Engineer: What is the target, and where does the binder sit?

Analyst: It is a DUF4240 domain-containing protein. The site spans helices and loops, mixing acidic side chains with aromatic and other nonpolar ones. All structures and binding effects here come from prediction, not experiment.

Engineer: The target sequence is MTATVPSEKPADDSAAGSGDELGATDPATRLTPEQFWQYVAELGGRAEPEGFAALIETLAQLRSAAICSFADHLATALYALDSRDRMAQPIRDTADGPDSPAFPLSKEVFLYARLAVVVAGRETWQRVADDPSAMAGTWDLGAEELLYVAPAAFAQRTGSDWTHRTELDHTTGSNADGWA

The starting 67-residue minibinder, which receives every mutation, is SEELKELIREDFRRFLDDFFENMERLFREFLRENGPDAASVIRFFERYGSYFRLGERRREEFLRLES

Co-folded model of the target and the binder:
């Protein structure tokens, strides 16, 4: 279950007017890419439990539509990196010593490497998105918790089950063009 | 929530299936290249220590997230 469930809470949950006039922190406003990366930047480029806990607290202050938008942006960023050429790159885990051999990738480990690229921030993600060879390197492979930040914030914000289905699937192999 | 814990549990099962399948493949390849003797088995575990450390790291993360 790497994808969210199909149902989404209505973005315009009140009987108020149109959602387009709610430009600040309104429930109908989706995050811009700039806002997504600003939230990711709260992690300080590291996949640490304290950072994820702080990010969950930050996102839980947002309306549910914005929390769901964070999940959509994350899925899009991961999908963009889902390709054969990136999976073929030699990767190391920051938890290992500098003399450790390149990490043997599998589908799930590749997902963790892609999550680590997102954790490293927008500039790093963009380099890897633009050039598959930039995937070669050392990454913090303990980054899976990033997938649960939006669901955890949503539960905290609403007390309800996470049912949001992202537009793109983050699982390895889902981006068909990357594996052709 | 219970839905989040179920999601985490299912993702961990997927990781475990993937982890053991990959370990089996690596082990077979290593022994094919180095011979099936006890010294080669010891060298396999030394060579792929990082893979086992990742497995432990994921187990620790799973236990923390489910708690």
């Amino acid at each position: 279950m790497t994808a969210t469930v199909p149902s989404e809470k209505p973005a315009d949950d009140s009987a108020a007017g149109s959602g387009d006039e709610l430009g600040a922190t309104d429930p109908a406003t989706r995050l811009t890419p700039e806002q997504f990366w600003q939230y990711v930047a709260e992690l300080g480029g590291r996949a640490e439990p304290e950072g994820f806990a702080a990010l969950i607290e930050t996102l839980a202050q947002l309306r549910s539509a914005a929390i769901c938008s964070f999940a959509d942006h994350l899925a899009t960023a991961l999908y963009a990196l889902d390709s054969r050429d990136r999976m073929a790159q030699p990767i190391r885990d920051t938890a290992d010593g500098p003399d450790s051999p390149a990490f043997p990738l599998s589908k799930e480990v590749f997902l963790y490497a892609r999550l680590a690229v997102v954790v490293a921030g927008r500039e790093t993600w963009q380099r890897v998105a633009d050039d598959p060879s930039a995937m070669a390197g050392t990454w913090d492979l303990g980054a899976e918790e990033l997938l649960y930040v939006a669901p955890a914030a949503f539960a905290q914000r609403t007390g309800s089950d996470w049912t949001h289905r992202t537009e793109l699937d983050h699982t390895t192999g889902s981006n068909a063009d990357g594996w052709a | 929530s219970e839905e989040l814990k179920e999601l985490i549990r299912e993702d961990f099962r997927r990781f475990l299936d993937d982890f053991f399948e990959n370990m089996e493949r690596l082990f077979r390849e290593f022994l094919r290249e180095n011979g099936p003797d006890a010294a080669s088995v010891i060298r396999f575990f030394e060579r792929y220590g990082s893979y086992f450390r990742l497995g432990e790291r994921r187990r620790e993360e799973f236990l923390r997230l489910e708690s």

Round one makes Asp18Glu and Leu65Glu. Asp18 hydrogen-bonds to target Ser106 and the Glu108 backbone, while Leu65 rests on target Glu145 and Tyr148.

Analyst: Predicted affinity falls sharply. Glu18 keeps those bonds, but the new glutamates lie near target Glu108 and Glu145, and position 65 loses its packing. Repulsion plausibly contributes, though neither mutation is isolated.

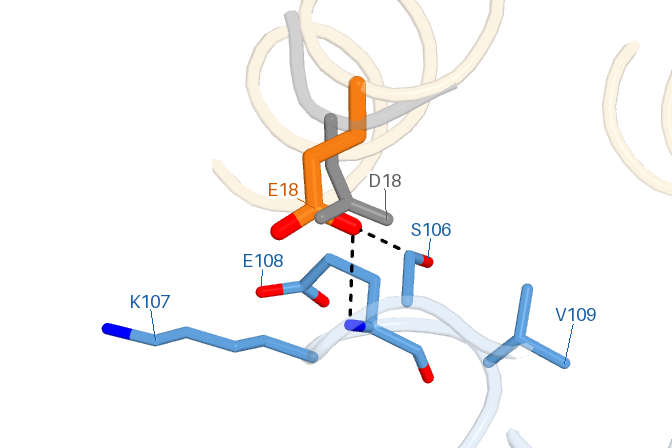
Asp18Glu beside target Ser106 and Glu108, with the old side chain gray, the new one orange and target residues blue. The close-ups each come from a single predicted structure, whose polar contacts are dashed; the text goes by what most predictions agree on, which may be fewer bonds.

Engineer: What about Glu61His? Glu61 bonds to the target's Glu145 backbone, close to the charges of Glu144 and Glu145.

Analyst: It is predicted to be neutral, so the start remains the reference. His61 contacts target Gly142 and hydrogen-bonds to Glu144, but small packing losses elsewhere may offset that.

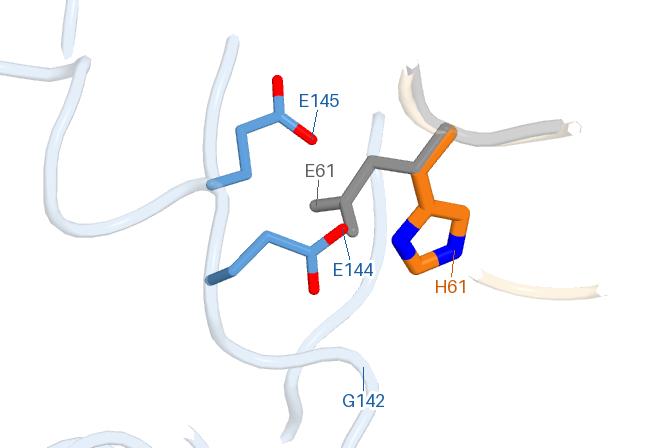
Glu61His with target Gly142, Glu144 and Glu145.

Engineer: Next come Leu7Pro, Asn22Phe and Arg58Asn. On the target, Leu7 touches Tyr148, Asn22 bonds to the Pro104 backbone, and Arg58 engages Tyr112 and Glu144.

Analyst: Together they are predicted to be strongly deleterious, and no reliable complex emerges. Proline can disrupt a helix and asparagine cannot form Arg58's salt bridge, but the blame cannot be divided.

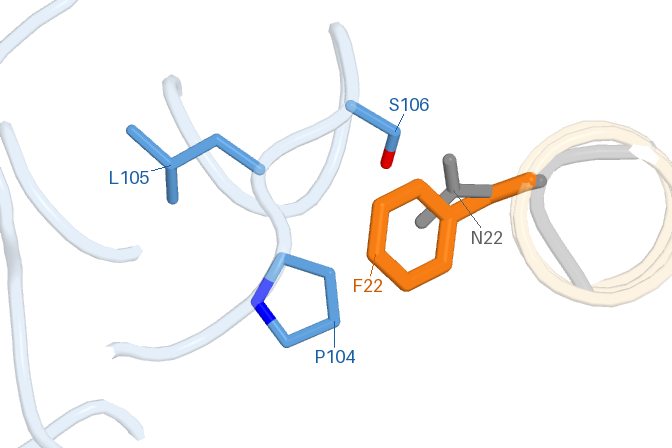
Asn22Phe laid onto the earlier pose, near target Pro104 and Ser106.

Engineer: And Asn22Asp, Glu61Tyr and Arg64Leu? Asn22 and Glu61 bond to the target's backbone, and Arg64 touches its Pro49 and pairs with Glu145.

Analyst: Predicted affinity drops steeply, with the binder's placement uncertain. Removing a salt bridge and adding negative charge may both suit this acidic target poorly.

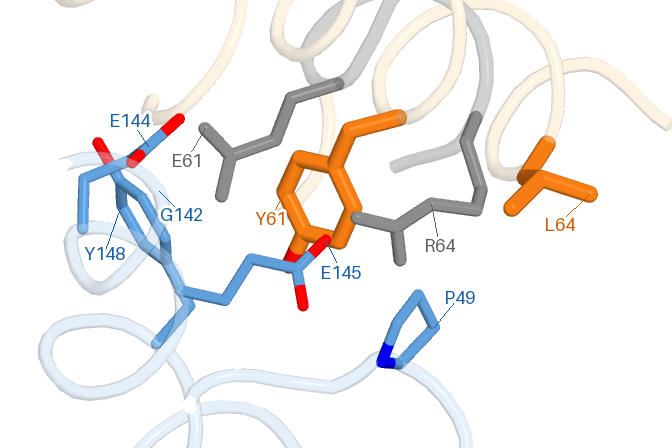
Glu61Tyr and Arg64Leu near target Pro49, Glu144 and Glu145.

Engineer: Consider Arg47Ile, Arg57Leu and Leu65Gln. Arg47 lies against target Pro101, Arg57 pairs with target Asp93 and Asp140, and Leu65 covers target Glu145 and Tyr148.

Analyst: The set is predicted to be highly deleterious. Two positive charges and a nonpolar side chain go at once, and without a trustworthy pose the cause stays open.

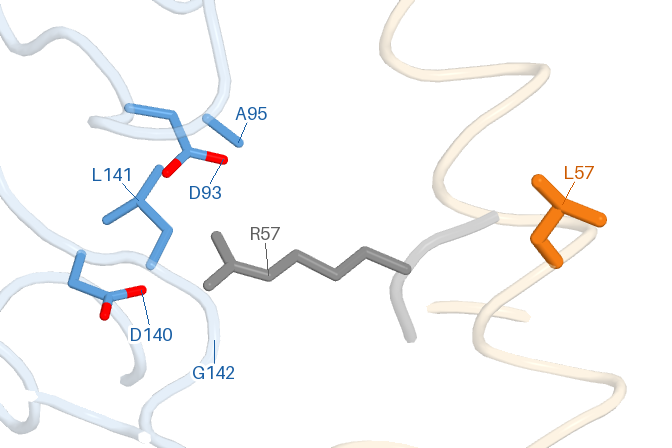
Arg57Leu laid onto the earlier pose, near target Asp93 and Asp140.

Engineer: What does Asp18His do alone, given Asp18's bonds to target Ser106 and the Glu108 backbone?

Analyst: Predicted affinity falls a long way, and the model finds no convincing arrangement. A bulky ring probably cannot reproduce the hydrogen bonds of a compact carboxylate.

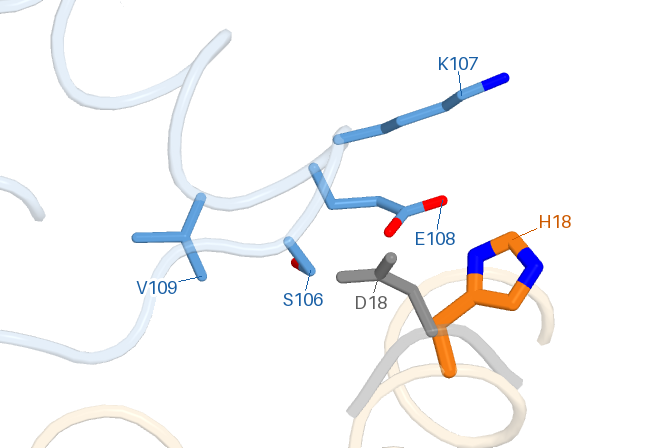
Asp18His beside target Ser106, Lys107 and Glu108.

Engineer: Then Glu3Ala. Glu3 sits against target Asp161, another acid.

Analyst: This is predicted to be beneficial and becomes the reference. Ala3 still touches Asp161, so the gain likely comes from removing repulsion. Alanine also suits a helix.

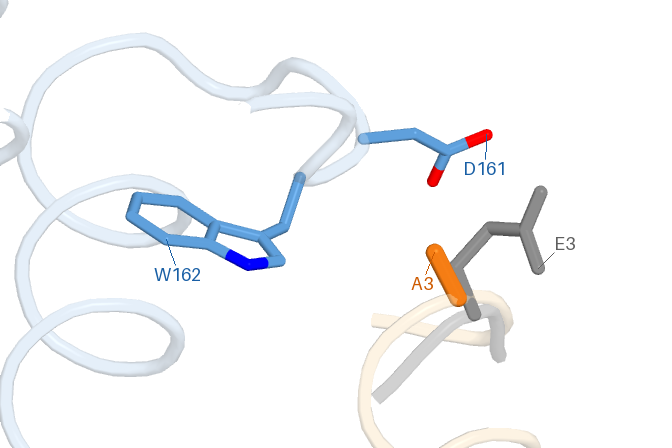
Glu3Ala near target Asp161 and Trp162.

Engineer: On that background come Ser50Asn and Arg57Phe. Ser50 touches target Phe103, while Arg57 pairs with target Asp140 and contacts Gly142.

Analyst: Predicted affinity rises, and both carry forward. Asn50 adds a hydrogen bond to the target's Pro101 backbone. Phe57 keeps the Gly142 contact but forfeits the salt bridge, while binder Arg53 gains one with target Asp93. Those new bonds may outweigh the loss, though neither mutation can claim sole credit.

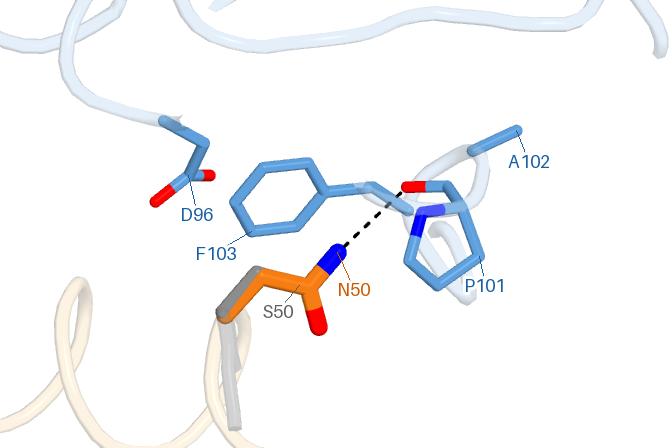
Ser50Asn near target Pro101 and Phe103.

Engineer: How about Glu61Arg, where Glu61 still faces target Glu144 and Glu145?

Analyst: It is predicted to be strongly deleterious. Arg61 forms a salt bridge with Glu145 and bonds to the target's Gly142 backbone, while binder Arg58 loses its hydrogen bond to target Tyr112. The contacts do not really explain so large a drop.

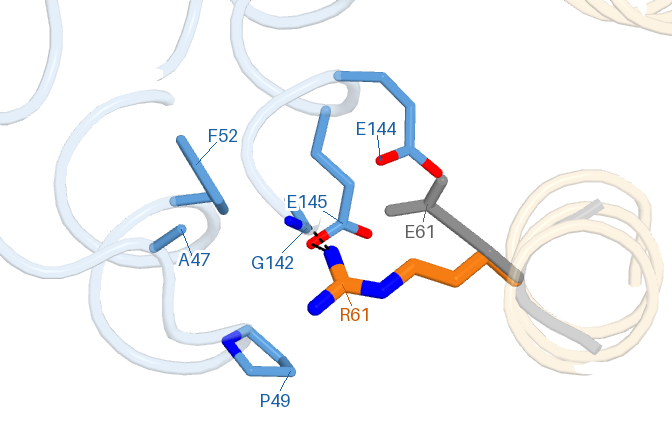
Glu61Arg with target Gly142, Glu144 and Glu145.

Engineer: Now Arg58Gln. Arg58 hydrogen-bonds to target Tyr112 and forms a salt bridge with Glu144.

Analyst: Predicted affinity falls heavily. Gln58 bonds to target Tyr112 and Tyr148, but the salt bridge disappears, as do the bonds from binder Asn22 and Asn50 to the target's backbone. Neutral hydrogen bonds seem a poor substitute for positive charge here.

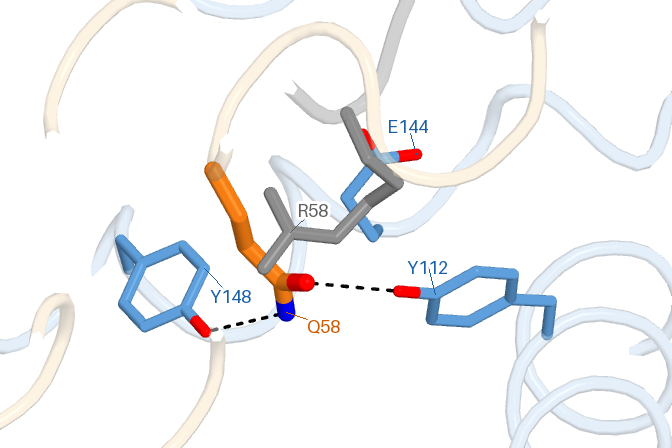
Arg58Gln with target Tyr112, Glu144 and Tyr148, the old binder laid onto the new pose.

Engineer: What of Ile8Trp, Asn50Met and Arg58Ile? On the target, Ile8 meets Tyr148, Asn50 bonds to the Pro101 backbone, and Arg58 pairs with Glu144.

Analyst: The combination is predicted to be severely deleterious, with no dependable pose. Losing Arg58's charge could suffice, judging by Arg58Gln, though the other two may contribute.

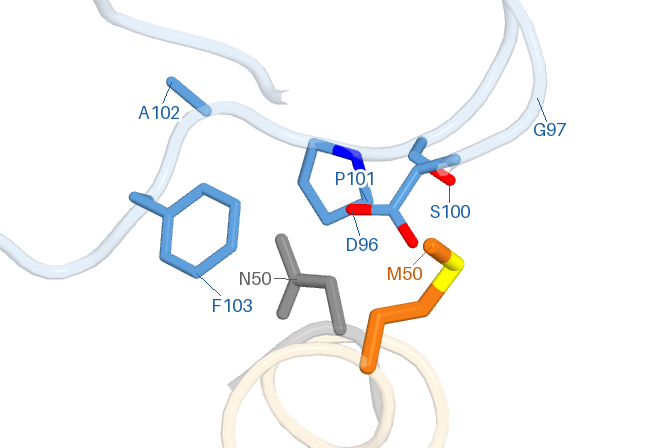
Asn50Met laid onto the earlier pose, near target Pro101 and Phe103.

Engineer: And Asn50Ala alone? Besides its bond to target Pro101, Asn50 leans on Phe103.

Analyst: There is a large fall in predicted affinity. Ala50 only grazes target Asp96 and Phe103. Binder Asn22 also loses its bond to target Pro104, and binder Arg53 its pairing with target Asp93. In this background, a polar side chain may help seat the binder against the loop.

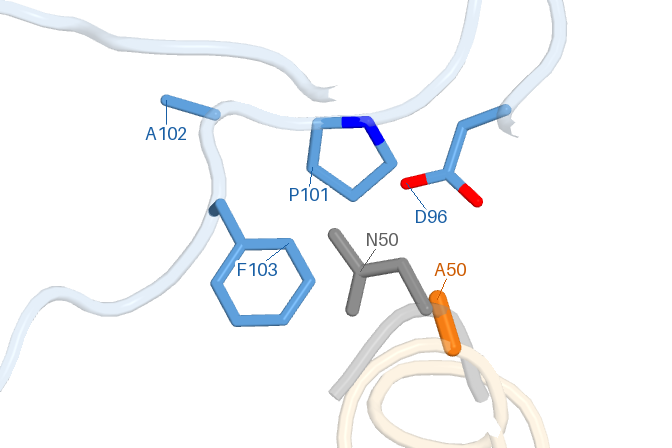
Asn50Ala near target Asp96, Pro101 and Phe103.

Engineer: Next are Asn50Ser, Leu54Tyr and Phe57Arg. Asn50 contacts target Pro101 and Phe103, Leu54 lies on target Phe103 and Val109, and Phe57 touches target Gly142.

Analyst: They are predicted to be beneficial and give a new reference. Tyr54 keeps leucine's contacts, reaches target Asp93 and Leu141, and hydrogen-bonds to the Leu141 backbone. Arg57 pairs with Asp93, while Ser50 makes little contact.

Positions 50 and 57 are back to their starting residues, so only Leu54Tyr separates this design from the Glu3Ala reference, which it also surpasses. The ring probably fills the space better while its hydroxyl finds a partner.

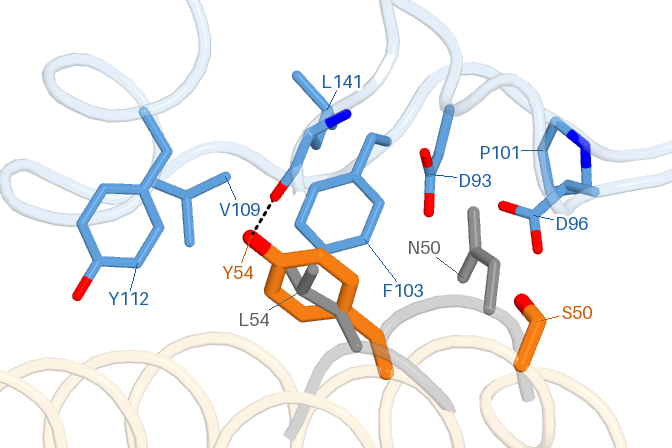
Leu54Tyr and Asn50Ser with target Asp93, Phe103, Val109 and Leu141.

Engineer: How do Ser1Asp, Arg14Lys and Asp18Asn fare? Ser1 brushes target Ala155, Arg14 pairs with target Glu108, and Asp18 bonds to target Ser106 and the Lys107 and Glu108 backbone.

Analyst: Predicted affinity falls. Asp1 brings negative charge near target Asp161, Lys14 holds no lasting contact, and Asn18 touches Glu108 without the hydrogen bonds. Any of these could contribute.

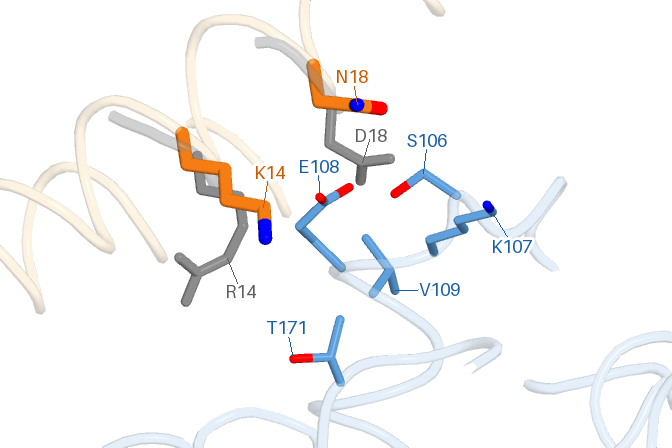
Asp18Asn and Arg14Lys near target Ser106, Lys107 and Glu108.

Engineer: What about Leu7Gln and Tyr48Leu? Leu7 rests on target Tyr148, and Tyr48 on target Pro104.

Analyst: The pair is predicted to be strongly deleterious. The binder shifts, with Gln7 still on Tyr148 but Leu48 lacking a stable partner. Binder Asn22 and Tyr51 also release Pro104. Aromatic rings often pack well on proline, so losing Tyr48 may matter, though it is not isolated.

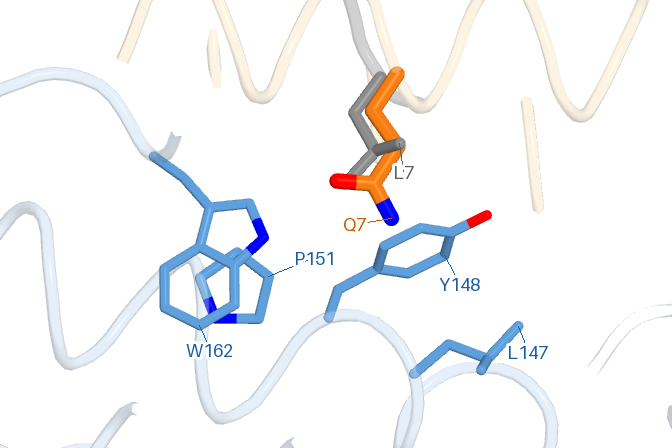
Leu7Gln near target Tyr148 and Pro151.

Engineer: Then Asp18Tyr, Arg25Met and Tyr51Trp. On the target, Asp18 bonds to Ser106 and the adjoining backbone, Arg25 skims Leu105, and Tyr51 covers Phe103 and Pro104.

Analyst: Predicted affinity drops sharply, and no credible complex forms. A ring at position 18 may be enough, as with histidine, but the other mutations cannot be cleared.

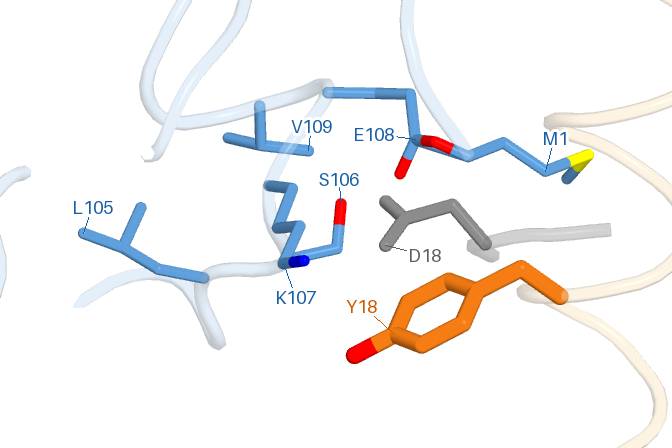
Asp18Tyr near target Ser106, Lys107 and Glu108.

Engineer: Which design is best overall?

Analyst: The one carrying Glu3Ala and Leu54Tyr. It is predicted to bind far better than the start, with a confidently modelled interface. Its sequence is SEALKELIREDFRRFLDDFFENMERLFREFLRENGPDAASVIRFFERYGSYFRYGERRREEFLRLES

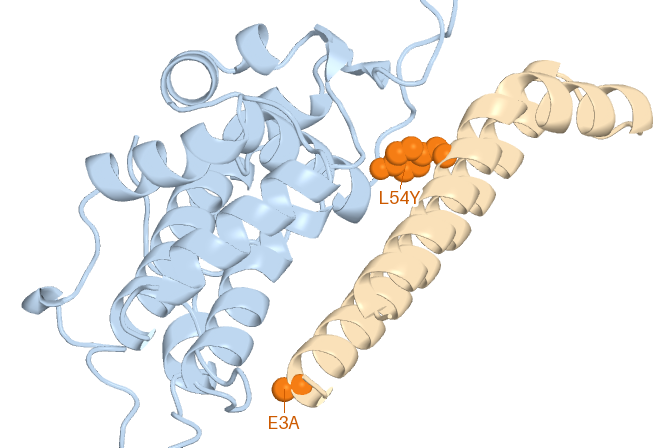
The final complex, with the target pale blue, the binder pale orange and side chains that differ from the start as orange spheres.

Engineer: So what does this target want from a binder?

Analyst: The predictions most clearly favor tyrosine at binder position 54, against target Phe103, Val109 and Leu141, and arginine at 58, paired with target Glu144. They also favor aspartate at 18, bonding to target Ser106 and the nearby backbone, and a small uncharged residue at 3, beside target Asp161.

Other contacts are less directly tested. Binder Leu4, Leu7, Ile8 and Leu65 give target Tyr148 nonpolar cover, while Tyr48, Tyr51 and Asn22 hold target Pro104. Binder Arg14, Arg57 and Arg64 pair with target Glu108, Asp93 and Glu145, although position 57 also accepts phenylalanine alongside Asn50.

The predictions argue against adding acids beside the target's own, putting rings at 18, removing the charge at 58, or using alanine at 50 in the background tried. Nor does opposite charge guarantee a gain: position 61 tolerates glutamate or histidine, yet arginine there is predicted to weaken binding greatly.